The target is aminodeoxychorismate/anthranilate synthase component II from Flavobacteriales.

Target sequence: MSKLIIIDNYDSFTYNLVHYLEPYCKELLVFRNDRILHNKISNNHKILLSPGPGLPSDNEELLKVIDKYYLTNNILGVCLGFQAIGEYFGASLFNLQKVRHGIQTKLQVLNHEILFKDLPQNFLIGHYHSWIIKNLPNFFVVSAVDYENNVMAFKHKDLNIYGIQFHPESILTENGQQILKNWIKS

Starting nanobody, numbered sequentially along the chain: QVQLQESGGGLVQAGGSLRLSCAASGQTSSINAMGWFRQAPGKEREFVALIFIKGDKIYYADSVQGRFTISRDNAETTVYLQMNSLKPEDTAVYYCAALLSLGGGGSPFGWYWGQGTQVTVSS

All structures and binding effects here are computed rather than measured, and may be mistaken.

## Candidate 1

Problem: The starting nanobody is the first reference, the design to beat. Its CDR2 residue Lys54 hydrogen-bonds to the backbone of target Asp67 and Lys68. What does Lys54His do?

Solution: The predicted effect is strongly negative. His54 only grazes target Tyr70 and Leu71, and binder Phe52 leaves target Tyr88. Histidine is probably too short to replace lysine's hydrogen bonds.

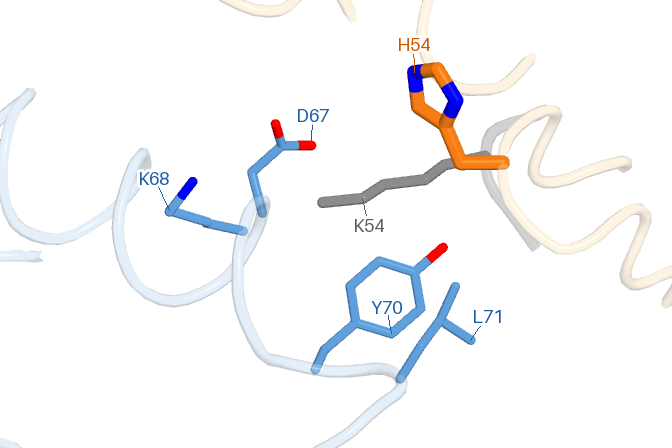
Lys54His near target Asp67, Lys68, Tyr70 and Leu71, with the old side chain gray, the new one orange and target residues blue. Only one of the repeated predictions is pictured each time, with dashes for its possible hydrogen bonds; only those that persist from model to model count as bonds in the text.

## Candidate 2

Problem: Tyr59, in CDR2, rests against target Phe139 and His156. How does Tyr59Ala fare?

Solution: It is predicted to impair binding severely, and no reliable pose emerges. Removing the ring likely leaves a gap beside target Phe139.

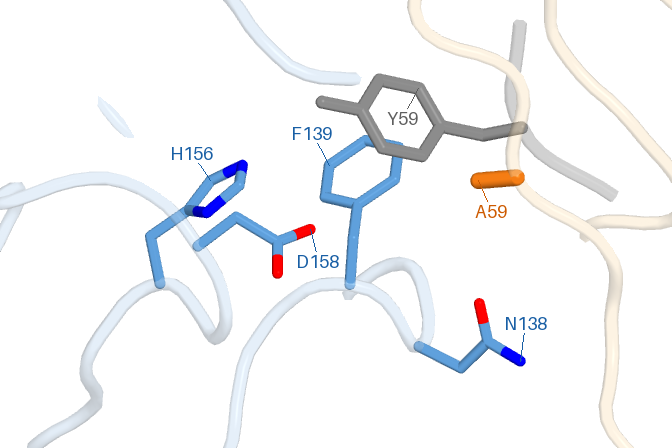
Tyr59Ala with target Phe139 and His156.

## Candidate 3

Problem: CDR2's Phe52 touches target Tyr88 and Phe89, and CDR3's Leu99 touches Tyr88. Phe109, also in CDR3, covers target Leu63, Lys64, Asp67 and Tyr88, with a backbone hydrogen bond to Glu60. What follows from Phe52Val, Leu99Phe and Phe109Asn?

Solution: The predicted effect is sharply negative, with no dependable pose. Losing two aromatic rings may cost too much packing, but no single mutation can be blamed.

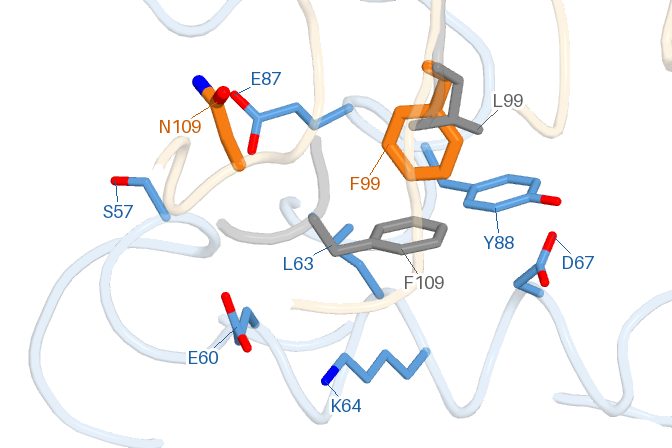
Phe109Asn and Leu99Phe overlaid on the reference pose, near target Leu63, Asp67 and Tyr88.

## Candidate 4

Problem: Gly110, in CDR3, makes no lasting target contact. What about Gly110Pro?

Solution: This mutation is predicted to impair binding. Pro110 brushes target Leu63 and Tyr88, while binder Phe52 loses Tyr88. Proline may restrict a loop that needs glycine's freedom.

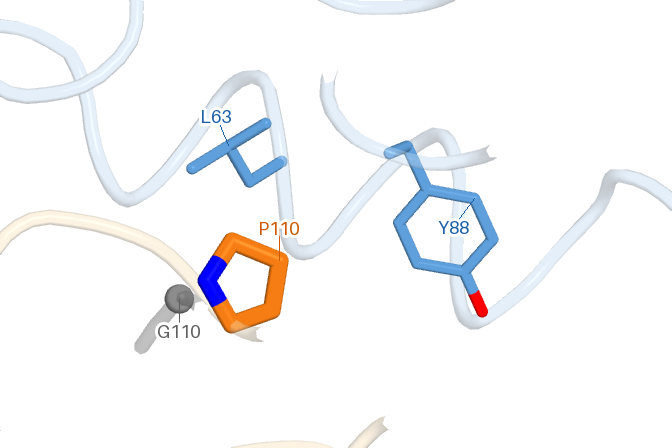
Gly110Pro beside target Leu63 and Tyr88.

## Candidate 5

Problem: Lys54 bonds to the target backbone at Asp67 and Lys68, Gly55 skims target Tyr70 and Leu71, and Leu99 meets target Tyr88. What do Lys54Arg, Gly55Leu and Leu99Phe do together?

Solution: They are predicted to improve binding, and this candidate becomes the reference. Arg54 keeps the backbone bond to target Asp67 and adds a salt bridge with it. Leu55 nestles against target Leu71 and Leu159, and Phe99 stays on Tyr88.

Elsewhere, binder Asn32 trades its hydrogen bond to target Asp67 for bonds to Tyr70 and Tyr88, binder Glu44 bonds to target Asn135, and binder Phe52 leaves Tyr88. Charge pairing and added hydrophobic contact plausibly help, though their shares cannot be separated.

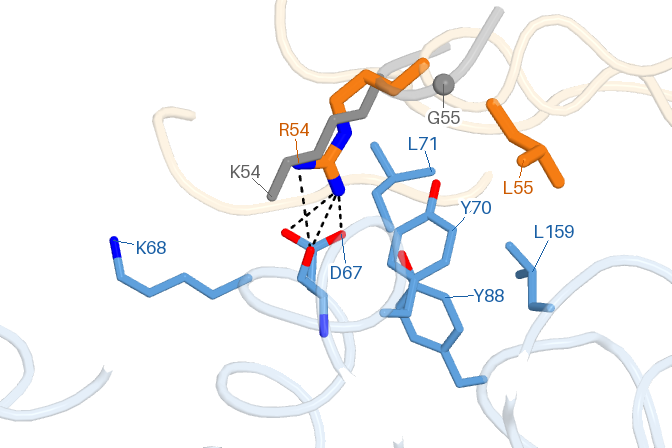
Lys54Arg and Gly55Leu with target Asp67, Leu71 and Leu159.

## Candidate 6

Problem: Met34, in CDR1, has no stable target contact. Leu102, in CDR3, lies against target Lys64 and makes a backbone hydrogen bond to Asp67. What is the effect of Met34Thr with Leu102Gly?

Solution: The predicted effect is positive, and both mutations enter the reference. Neither new residue touches the target consistently, so the contacts do not explain the gain.

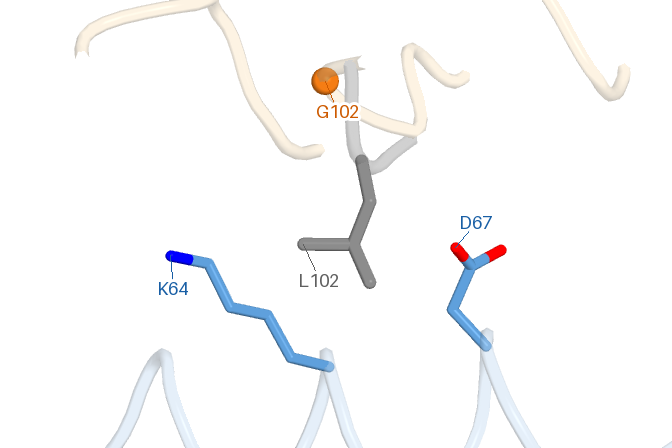
Leu102Gly near target Lys64 and Asp67.

## Candidate 7

Problem: Arg54 holds target Asp67 through a salt bridge and a bond to its backbone. What happens with Arg54Leu?

Solution: Predicted binding is greatly impaired. Leu54 can form neither bond and scarcely reaches target Tyr70 and Leu71. Together with the histidine result, this suggests the position needs a long, positively charged donor.

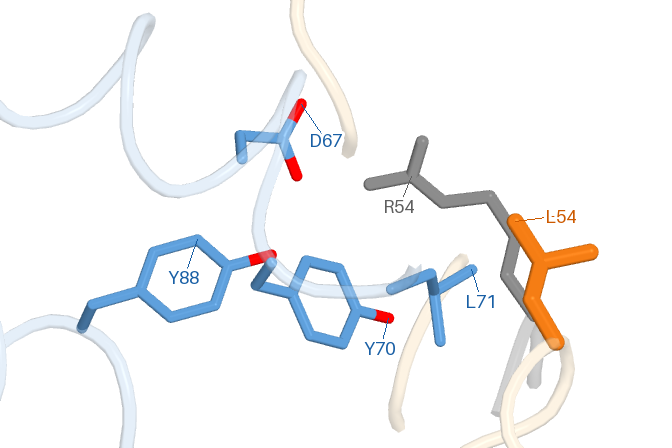
Arg54Leu with target Asp67, Tyr70 and Leu71.

## Candidate 8

Problem: Phe109 now sits against target Glu60, Leu63, Lys64 and Asp67. What does Phe109Leu change?

Solution: The predicted effect is about neutral, so the reference keeps Phe109. Leu109 contacts target Leu63, Lys64 and Asp67 and makes a backbone hydrogen bond to Glu60. An aromatic ring seems unnecessary here.

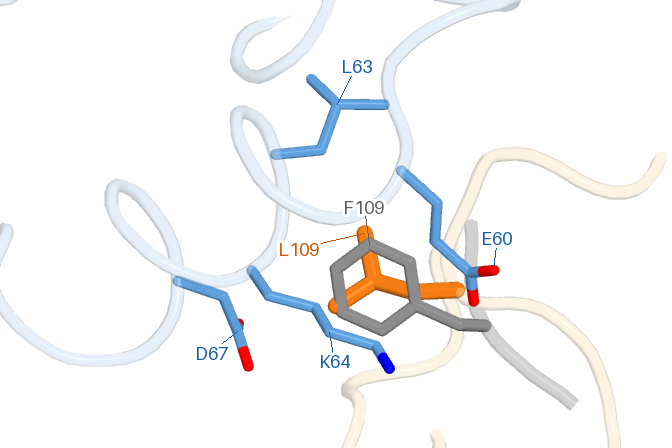
Phe109Leu against target Glu60, Leu63, Lys64 and Asp67.

## Candidate 9

Problem: With Phe109 on those same four target residues, how does Phe109Ile compare?

Solution: It is predicted to improve binding and joins the reference. Ile109 touches the same four, while binder Asp62 loses packing against target Asn138. The contacts do not show why isoleucine succeeds where leucine ties; its branching near the backbone may fit this helix face better.

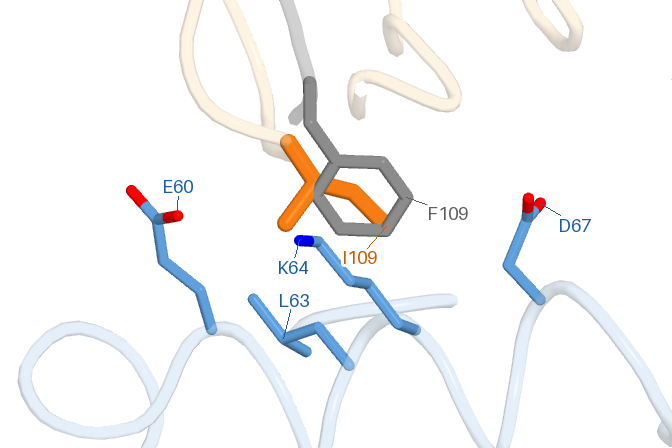
Phe109Ile against target Glu60, Leu63, Lys64 and Asp67.

## Candidate 10

Problem: Leu55 contacts target Leu71 and Leu159. Tyr59 now lies on target Phe139 and Asp158, hydrogen-bonding to the latter. What do Leu55Val and Tyr59Leu bring?

Solution: A large negative effect is predicted, with no trustworthy pose. Valine has less reach, and leucine lacks tyrosine's ring and hydroxyl; either loss could matter.

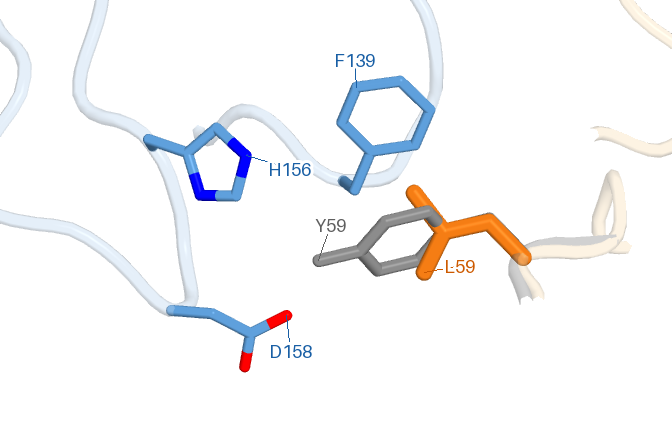
Tyr59Leu overlaid on the reference pose, near target Phe139 and Asp158.

## Candidate 11

Problem: CDR2's Leu50 and Tyr59 share target Phe139, and Tyr59 also bonds to Asp158. Ile109 covers target Glu60, Leu63, Lys64 and Asp67. How do Leu50Phe, Tyr59Arg and Ile109Thr fare?

Solution: The trio is predicted to impair binding heavily and yields no convincing pose. Crowding around target Phe139 or added polarity at either patch could be responsible.

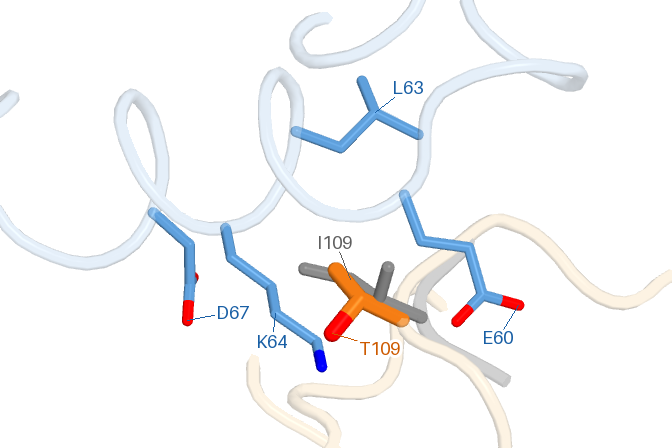
Ile109Thr overlaid on the reference pose, near target Glu60, Leu63, Lys64 and Asp67.

## Candidate 12

Problem: Leu50 and Tyr59 flank target Phe139, with Tyr59 bonded to Asp158, while CDR3's Ser101 hydrogen-bonds to target Asp67. What results from Leu50Ile, Tyr59Asn and Ser101Leu?

Solution: The predicted effect is strongly negative. Ile50 leaves target Phe139 and only grazes Phe89, and Asn59 keeps Phe139 but loses Asp158. Leu101 exchanges its hydrogen bond for packing on target Leu63, Lys64 and Asp67.

Binder Arg54 and Leu55 gain some packing, but binder Asn32, Phe37 and Ile109 each lose a contact. The new packing apparently cannot offset the losses.

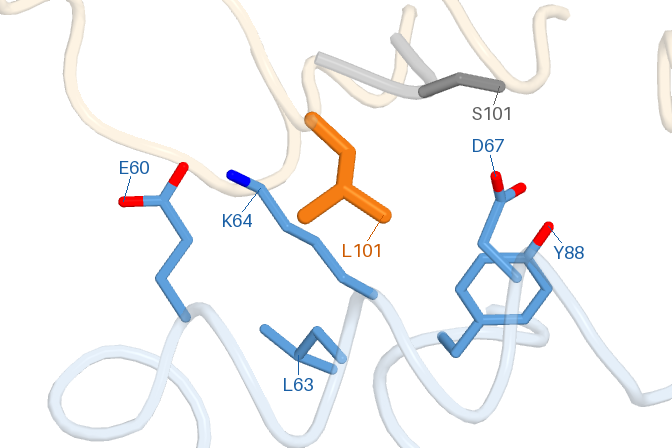
Ser101Leu with target Leu63, Lys64 and Asp67.

## Candidate 13

Problem: Phe52 meets target Phe89 and Phe139, Leu55 meets target Leu71 and Leu159, and Ile109 lies along the target helix from Glu60 to Asp67. What about Phe52Tyr, Leu55Arg and Ile109Pro?

Solution: These are predicted to impair binding badly, leaving the pose uncertain. Polar groups in hydrophobic sites or a constrained CDR3 might each contribute.

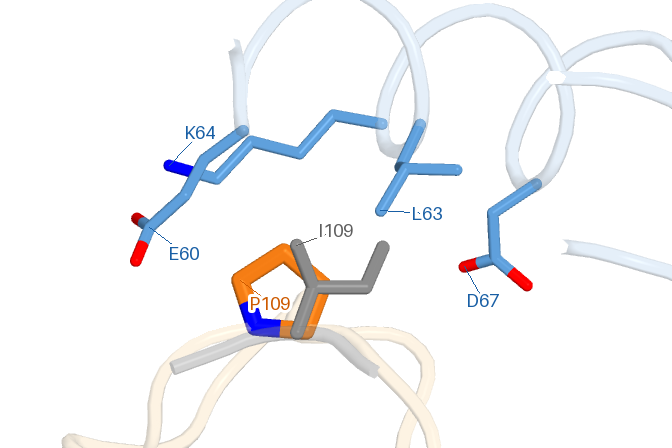
Ile109Pro overlaid on the reference pose, near target Glu60, Leu63, Lys64 and Asp67.

## Candidate 14

Problem: CDR1's Asn32 hydrogen-bonds to target Asp67 and Tyr88. CDR3's Trp111 bonds to the backbone of target Glu87 and Tyr88 and rests on Gly90. What do Asn32Leu and Trp111Phe do?

Solution: Their predicted effect is very negative, and no reliable pose is found. Neither new side chain can donate a hydrogen bond, a likely cause, although the two are not tested separately.

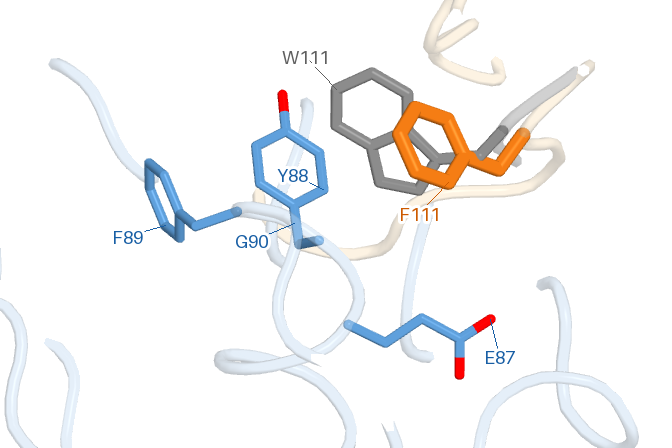
Trp111Phe overlaid on the reference pose, near target Glu87, Tyr88 and Gly90.

## Candidate 15

Problem: Asn32 bonds to target Asp67 and Tyr88, Ile109 covers the helix around target Leu63, and Trp111 bonds to the target backbone at Glu87 and Tyr88. What follows from Asn32Met, Ile109Asn and Trp111Tyr?

Solution: Binding is predicted to be much impaired, without a dependable pose. Tyrosine's donor sits differently from tryptophan's, methionine has none, and asparagine is polar. Any of these could contribute.

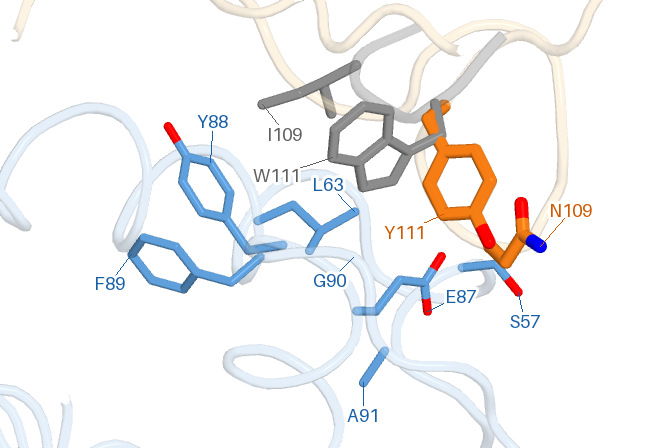
Ile109Asn and Trp111Tyr overlaid on the reference pose, near target Leu63, Glu87, Tyr88 and Gly90.

## What the target wants

Candidate 9 is the best overall, carrying Met34Thr, Lys54Arg, Gly55Leu, Leu99Phe, Leu102Gly and Phe109Ile. It is predicted to bind far better than the start, with a confidently modelled interface.

Final sequence: QVQLQESGGGLVQAGGSLRLSCAASGQTSSINATGWFRQAPGKEREFVALIFIRLDKIYYADSVQGRFTISRDNAETTVYLQMNSLKPEDTAVYYCAAFLSGGGGGSPIGWYWGQGTQVTVSS

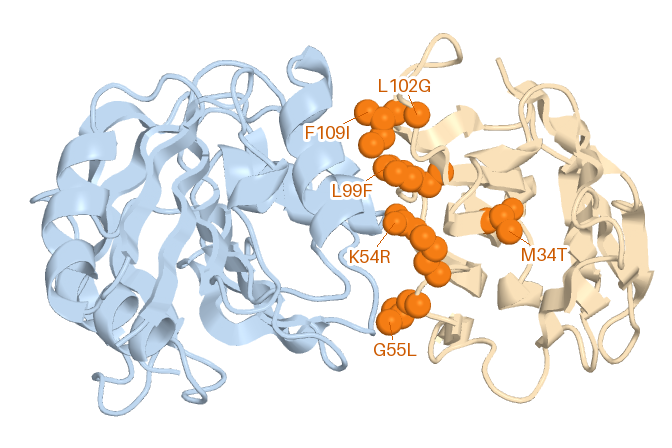
The final complex, with the target pale blue, the binder pale orange and side chains that differ from the start as orange spheres.

The predictions favor hydrogen-bond donors around target Asp67: binder Arg54, with its positive charge, supported by Asn32 and Ser101. On the same helix, they prefer isoleucine at binder position 109 to leucine or phenylalanine.

Around target Phe139, they favor binder Tyr59, which also bonds to target Asp158, alongside hydrophobic Phe47, Leu50 and Phe52. Binder Leu55 covers target Leu71 and Leu159, Phe99 meets target Tyr88, and Trp111 bonds to the nearby target backbone. Framework residues Glu44, Arg45, Tyr60 and Asp62 add polar contacts but are never varied.

The clearest things to avoid, by these predictions, are histidine or leucine at binder position 54, alanine at 59 and proline at 110. Replacing binder Asn32, Leu50, Phe52, Leu55, Ser101 or Trp111, or putting a polar residue or proline at 109, also looks unfavorable, but that evidence comes only from combined mutations.